Target, a DUF6966 domain-containing protein from an unclassified Pseudomonas (possibly a single domain of it): MTKSISISATMIRMSALLRAGNKYEWAERLDQYRADLPHGYDFALSQIIGLYGGMGSLTDIVLYYDDQPLIDENNEFAELRTRLYELCMQH

Starting nanobody (VHH), numbered sequentially along the chain: EVQLVESGGGLVQPGGSLRLSCAASGFTIDEYLMAWFRQAPGKEREFVAESVDSDSTFYGASVVGRFTMSRDDSKNTVYLQMNSLRAEDTAVYYCAAVNVYSVNVEIDYWGQGTLVTVSS

Predicted complex (target, then binder):
Amino acid sequence: MTKSISISATMIRMSALLRAGNKYEWAERLDQYRADLPHGYDFALSQIIGLYGGMGSLTDIVLYYDDQPLIDENNEFAELRTRLYELCMQH
Amino acid sequence: EVQLVESGGGLVQPGGSLRLSCAASGFTIDEYLMAWFRQAPGKEREFVAESVDSDSTFYGASVVGRFTMSRDDSKNTVYLQMNSLRAEDTAVYYCAAVNVYSVNVEIDYWGQGTLVTVSS
């Protein structure tokens, strides 16, 4: 199936939202993990799944601009974060 | 009406080259992840390449180093340059598009395909 492309598209949008919320290091990390998908799919998935654990993980991110929370962007990011986890676990 | 139309397929000898095009109409590709897939007889559809912009292009392991995907957003078209072709590259090649701004990031559009045959 075409799940790898769905993972890539999800991560692209998440990276854009991270940049809008000044989370540049997180955006770069997602971009790097996405770039690894074609070269070692199972390994890349394990790295992505590893982003979901613990304090300071992907699940703790809140997006701000100019000290104001980006309400719609945070809602979208949360949906995409859930979707990405589901896509990774289905494989 | 939305369409993806592939062209450029044909018969080519091993070691040869072909350039495929995929022209989009009814939408603009600038916010889409564009991809190439292929399906050989009796096999499942295989990922070949994807591109979200000119600086972000990824390839399947079986084609990396031989195929180059490019996009021209001003012409609403993506390309697949296939070099050093082998018999195992024989397949119908499909173009696909995924809207990266949709929460439901499923493949939105498929082309009808163009046949590439690599044979002596």

The site is mainly helical. Target I5, A9 and I12 form a hydrophobic strip that meets nanobody L33 and A35 of CDR1, E50 and V52 of CDR2, and V98 and V100 of CDR3. CDR2 also reaches target S8, R34 and A35, while CDR3 extends to target S6, T10, R13 and R83. Framework F37 and W110 rest against target T2.

All structures and binding effects described here come from computational prediction, not from experiment. Each design is built on the running best, and residues belong to the nanobody unless marked as the target's.

The binder bearing F58G/Y59G is predicted to bind less well than the running best, here the starting nanobody. In CDR2, F58 lies against target R34 and A35, and Y59 grazes target P38. With both rings removed, no reliable pose emerges. Lost packing and a looser backbone are both plausible causes, and neither substitution can be blamed alone.

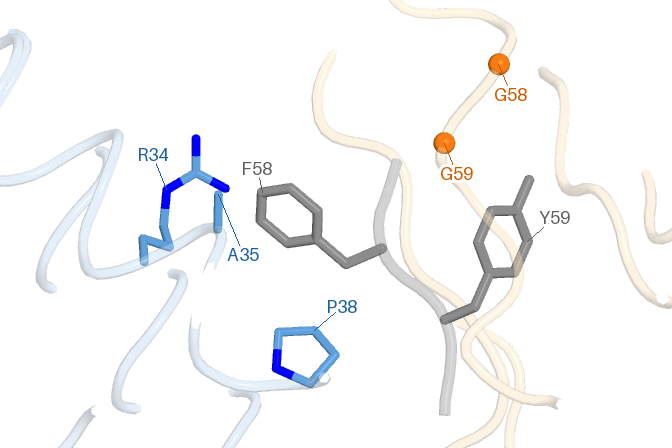
F58G/Y59G laid onto the earlier pose near target R34, A35 and P38, with old side chains gray, new ones orange and target residues blue. Throughout, dashed lines are the polar contacts of just the one model drawn; only those that persist from model to model count as bonds in the text.

For E50Q, the computed outcome is negative for binding. E50 in CDR2 contacts target I5 and hydrogen-bonds to target S8, whereas the variant cannot be placed with confidence. Glutamine keeps the size but drops the charge, which suggests that the carboxylate matters at this spot near target R34.

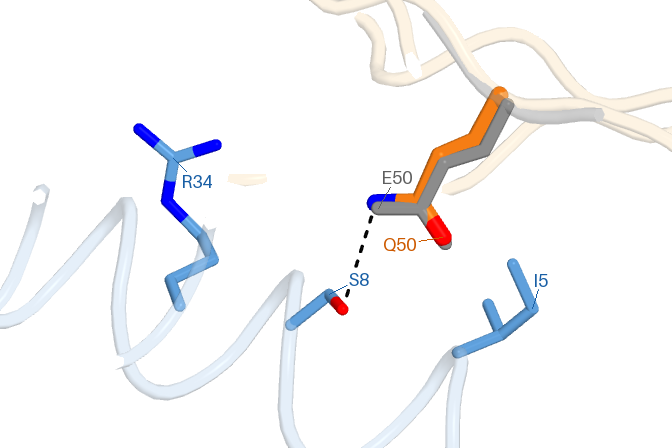
E50Q with target I5, S8 and R34.

Predicted binding after F58L is much stronger. Leucine covers target R34 and A35 just as phenylalanine does, and R45 gains a backbone-to-backbone hydrogen bond with target M1. A smaller, flexible hydrophobe may let the surfaces settle together more easily, though the contacts hardly explain so large a gain. F58L is carried forward.

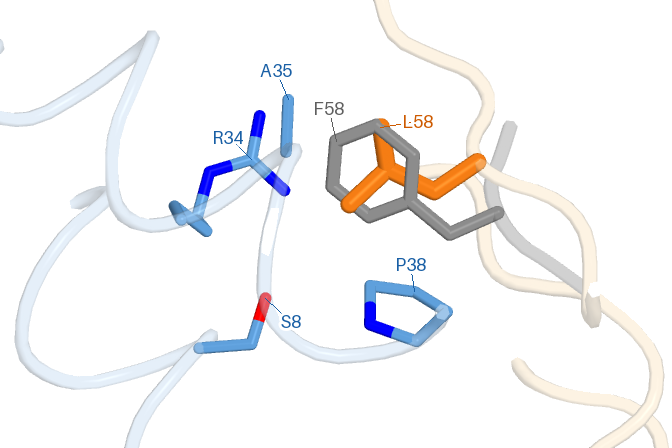
F58L with target S8, R34, A35 and P38.

The binder bearing V100W/V103R is expected to hold the target less well than the running best. In CDR3, tryptophan extends the contact of position 100 from target A9 to target I12 and R13. V103 only brushes target E79 and R83, while R103 forms a salt bridge with target E79. The added contacts do not explain the decline, although the bulkier side chains may strain the loop.

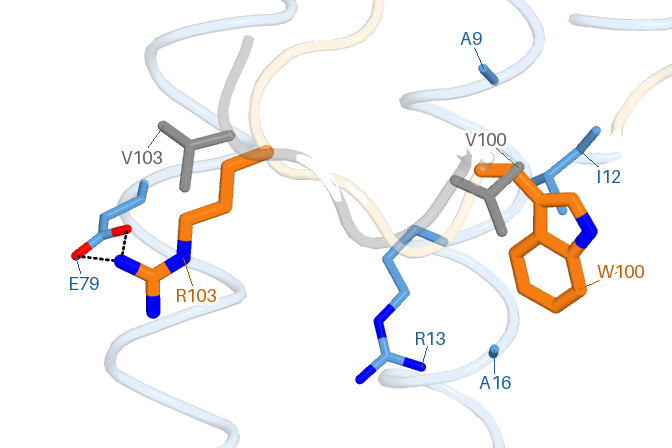
V100W/V103R with target A9, I12, R13, A16 and E79.

Against the running best, N104R is computed to be essentially neutral. Neither asparagine nor arginine makes a lasting target contact from this CDR3 position, so the new charge has no evident partner. Neighboring V103 and V105 pick up packing on target E79 and T10, respectively, without clear benefit. N104 is retained.

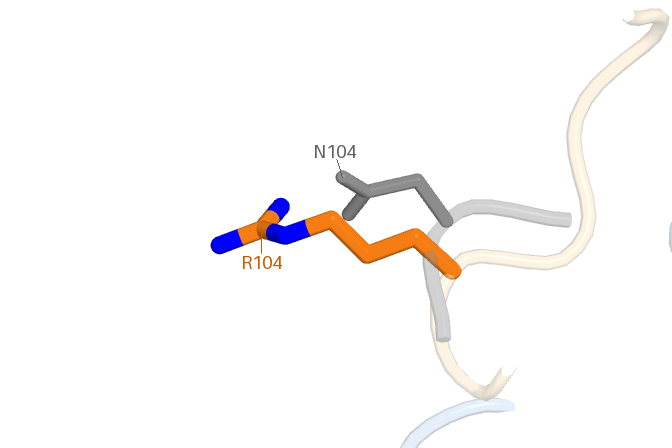
N104R, with no target residue close enough to be drawn.

Modelled binding after Y59S is about the same. Y59 merely skims target P38 and H39, while S59 makes a backbone hydrogen bond to target H39. V64 also gains contact with that histidine, but the bond between R45 and target M1 is lost. The tyrosine ring appears dispensable, though the substitution is not adopted.

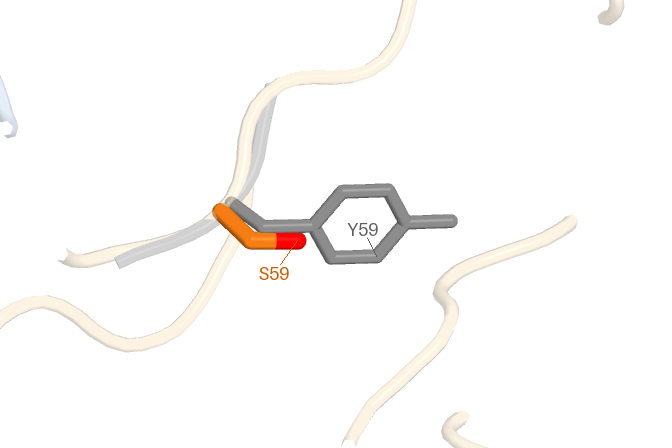
Y59S, with no target residue near enough to appear.

The binder bearing L58D is predicted to bind far more weakly than the running best. The leucine packing on target R34 and A35 gives way to an uncertain pose. An acid might seem a natural partner for arginine, but this position probably needs to cover the nonpolar stem of that arginine and the adjacent alanine, a job that suits leucine better than a short, charged side chain.

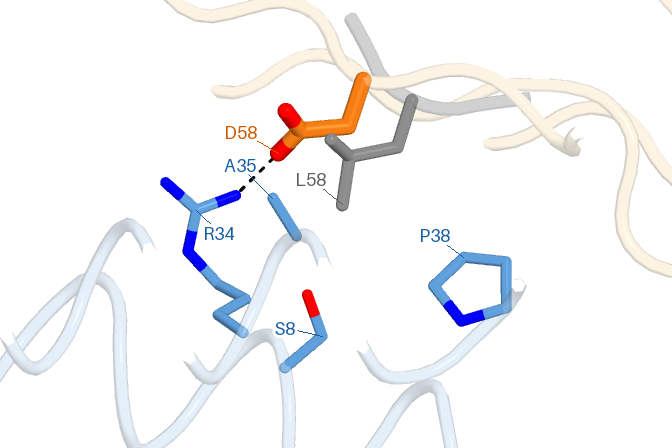
L58D with target S8, R34, A35 and P38.

For I107V, the computed effect on binding is favorable. I107 in CDR3 presses on target T2, while the shorter valine only grazes target T2, I5 and S6. R45 now packs on target T2 and V105 on target L87, as E50 loses its packing on target I5 and V105 leaves target A9. Removing a methyl group may relieve crowding and let the interface readjust. I107V joins F58L in the running best.

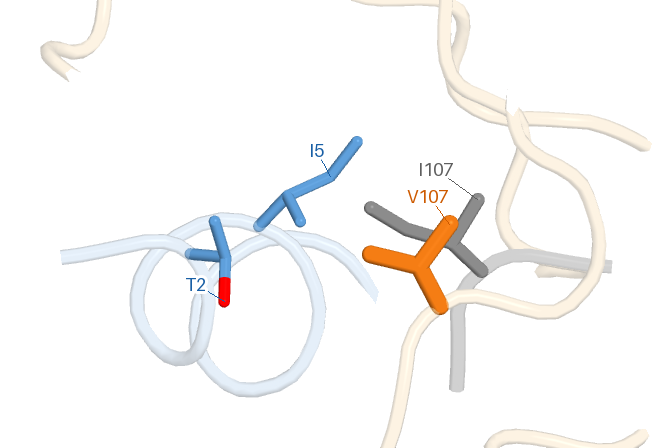
I107V with target T2 and I5.

Predicted binding after L33I is much weaker. L33 in CDR1 spans target I5, S8, A9 and I12, and isoleucine no longer reaches target S8. Although V105 gains packing on target S6, A35 loses target I5, R45 loses target T2, and S56 loses its hydrogen bond to target R34. Since the two side chains are isomers, shape is the likely cause: branching next to the backbone seems to fit this central position poorly.

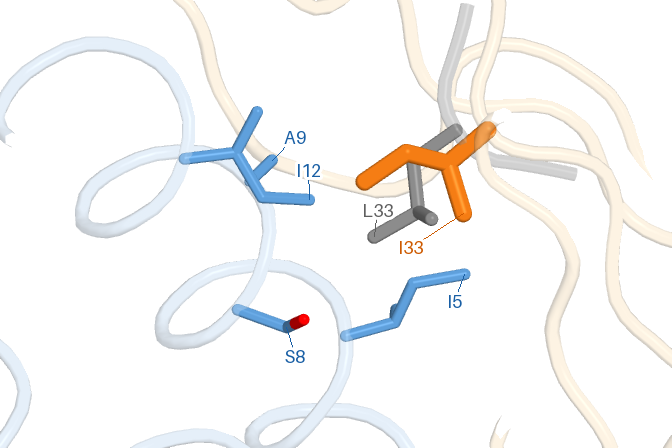
L33I with target I5, S8, A9 and I12.

The binder bearing V100S/V103G is expected to fall far below the running best in affinity. Beforehand, V100 sits on target A9, and V103 on target S6, A9 and T10. The variant adopts a different pose, in which S100 lightly touches target A9 and I12, and G103 skims target R13. The valines probably help seat CDR3 on the helix, but their separate contributions are unresolved.

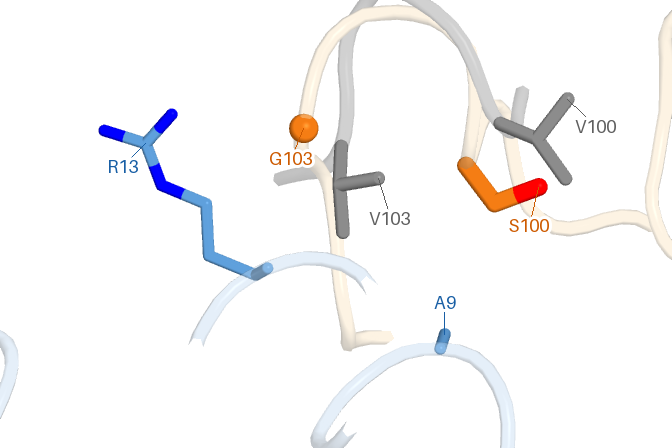
V100S/V103G with target A9 and R13, the old binder laid onto the new pose.

Computed against the running best, Y101E is unfavorable. Y101 in CDR3 lies against target R13. Glutamate replaces that packing with a salt bridge, and V100 gains contact with target I12. An aromatic face along the arginine may be worth more here than an ion pair, which must pay for displacing water from both charges.

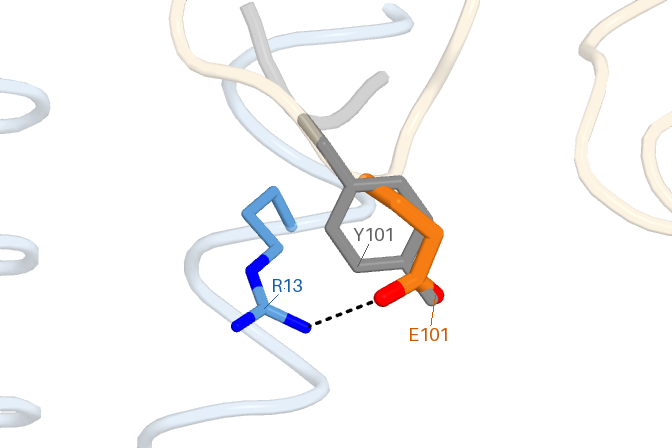
Y101E with target R13.

Modelled binding after E50L is much weaker. In the running best, E50 both hydrogen-bonds to target S8 and forms a salt bridge with target R34. Leucine can do neither, and no dependable pose is found. Together with E50Q, this points to a need for negative charge at position 50.

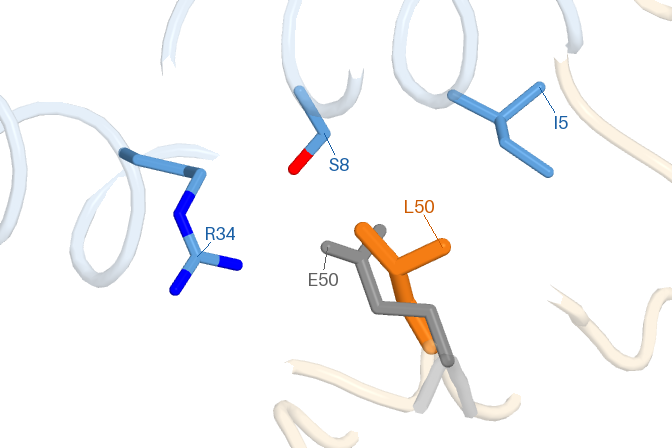
E50L laid onto the earlier pose, with target I5, S8 and R34.

The binder bearing V105Y is predicted to bind about as well as the running best. V105 in CDR3 makes a backbone hydrogen bond to target S6 and touches target L87. Tyrosine gives up that bond, packs along target R83, E86 and L87, and hydrogen-bonds to target E86. The gains and the loss appear to cancel, and valine stays.

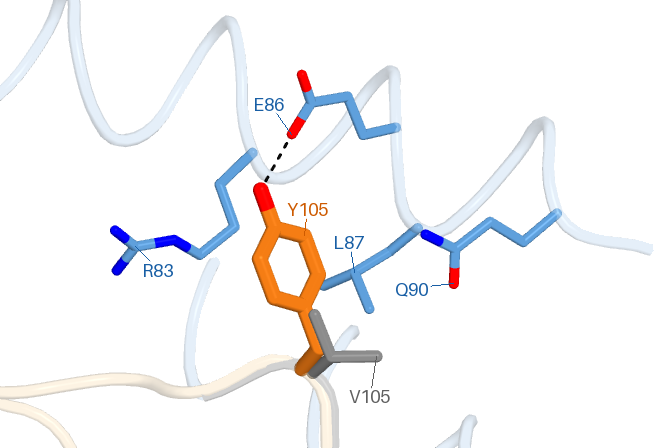
V105Y with target R83, E86, L87 and Q90.

For V52T/Y59R, the computed outcome is strongly negative. In CDR2, T52 still meets target I12 as valine does, and R59 remains as marginal to target P38 and H39 as tyrosine. L58 gains contact with target P38, while R45 loses target T2 and V105 loses target L87. A hydroxyl against the nonpolar isoleucine could be costly, but the arginine may also contribute.

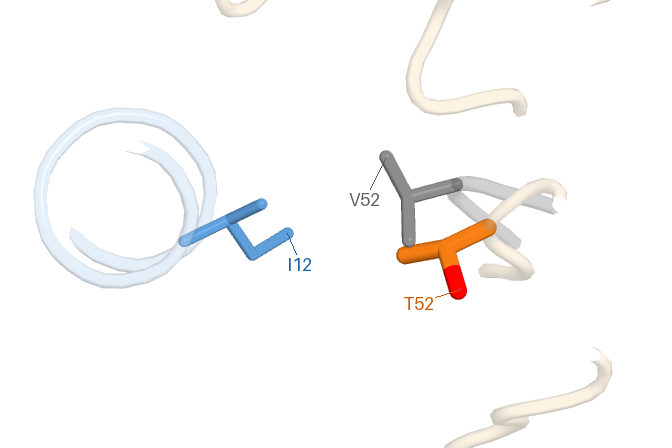
V52T with target I12.

Predicted binding after S56D/V105P is stronger. In CDR2, aspartate turns the serine's hydrogen bond with target R34 into a salt bridge. In CDR3, proline keeps the backbone bond to target S6 and packs on target A9 and T10 instead of target L87. E50 regains target I5 and N104 hydrogen-bonds to target R83, while R45 loses target T2 and V100 loses target A9. Charge pairing and a stiffer loop could each help, so the credit cannot be divided. Both substitutions are carried forward.

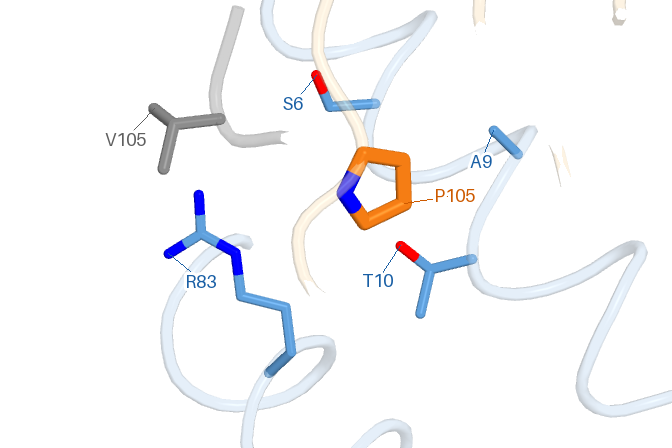
V105P with target S6, A9, T10 and R83, the old binder laid onto the new pose.

The binder bearing D56P is expected to bind far less well than the running best. Proline loses the salt bridge to target R34 and makes no stable contact of its own. D55 takes over the pairing and E106 pairs with target R83, but L33 slips off target S8. The replacement salt bridges apparently do not compensate, perhaps because proline also distorts CDR2.

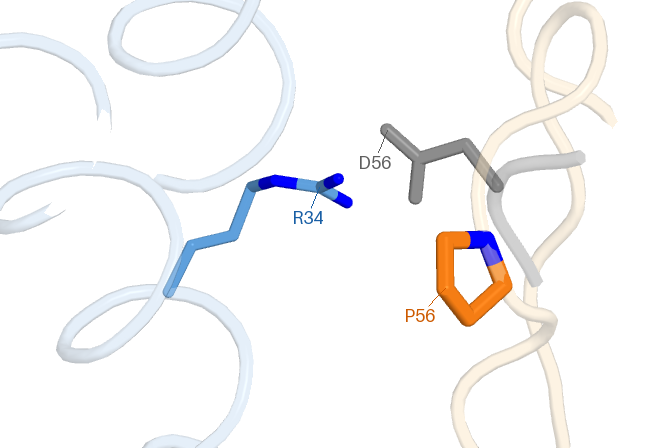
D56P with target R34.

Relative to the running best, V52D/P105N is computed to be highly unfavorable. D52 remains against target I12, and N105 keeps the proline's contacts while adding a hydrogen bond to target T10. V100 regains target A9 and E106 pairs with target R83, but E50 loses target I5 and N104 its bond to target R83. Charge against a hydrophobic side chain is a plausible penalty, as is lost loop rigidity, and the two are not separated.

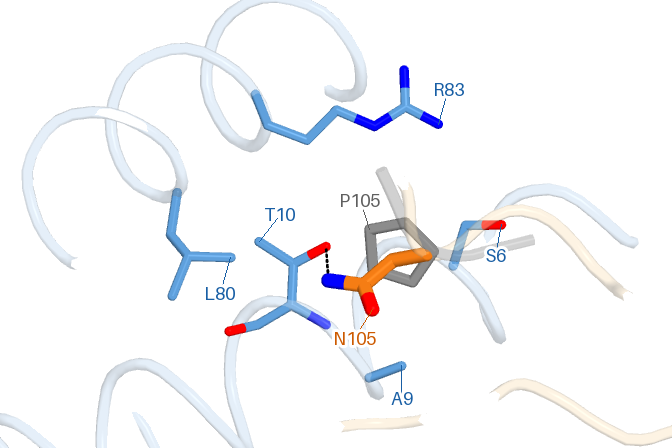
P105N with target S6, A9, T10, L80 and R83.

The best design overall carries S56D/F58L/V105P/I107V. It has a confidently modelled interface and is predicted to bind far better than the starting nanobody.

Final sequence: EVQLVESGGGLVQPGGSLRLSCAASGFTIDEYLMAWFRQAPGKEREFVAESVDSDDTLYGASVVGRFTMSRDDSKNTVYLQMNSLRAEDTAVYYCAAVNVYSVNPEVDYWGQGTLVTVSS

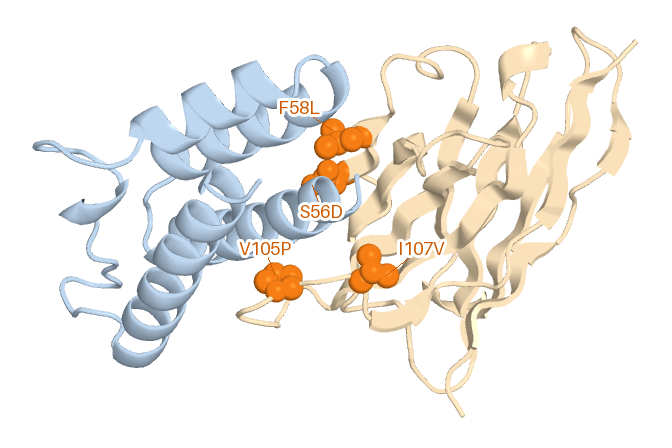
The final complex, with the target pale blue, the binder pale orange and side chains that differ from the start as orange spheres.

For this target, the predictions favor a closely fitted nonpolar surface over target I5, A9 and I12, supplied by L33, A35, F37, V52 and V98, with leucine preferred to isoleucine at 33. Around target R34 they favor the acids E50 and D56, with E50 also bonding to target S8, and a medium-sized hydrophobe at 58 covering target R34 and A35. In CDR3 they favor tyrosine against target R13, valine at 107, and a residue at 105 that bonds to target S6 through its backbone, proline being supported only in combination with D56. Positions 59 and 104 tolerate the single substitutions tried.

The predictions disfavor a neutral residue at 50, aspartate at 58, glutamate at 101 and proline at 56. On evidence from paired substitutions only, they also disfavor polar residues at 52 and either enlarging or shrinking both valines at 100 and 103. An added salt bridge is no guarantee of stronger predicted binding, particularly where it replaces packing.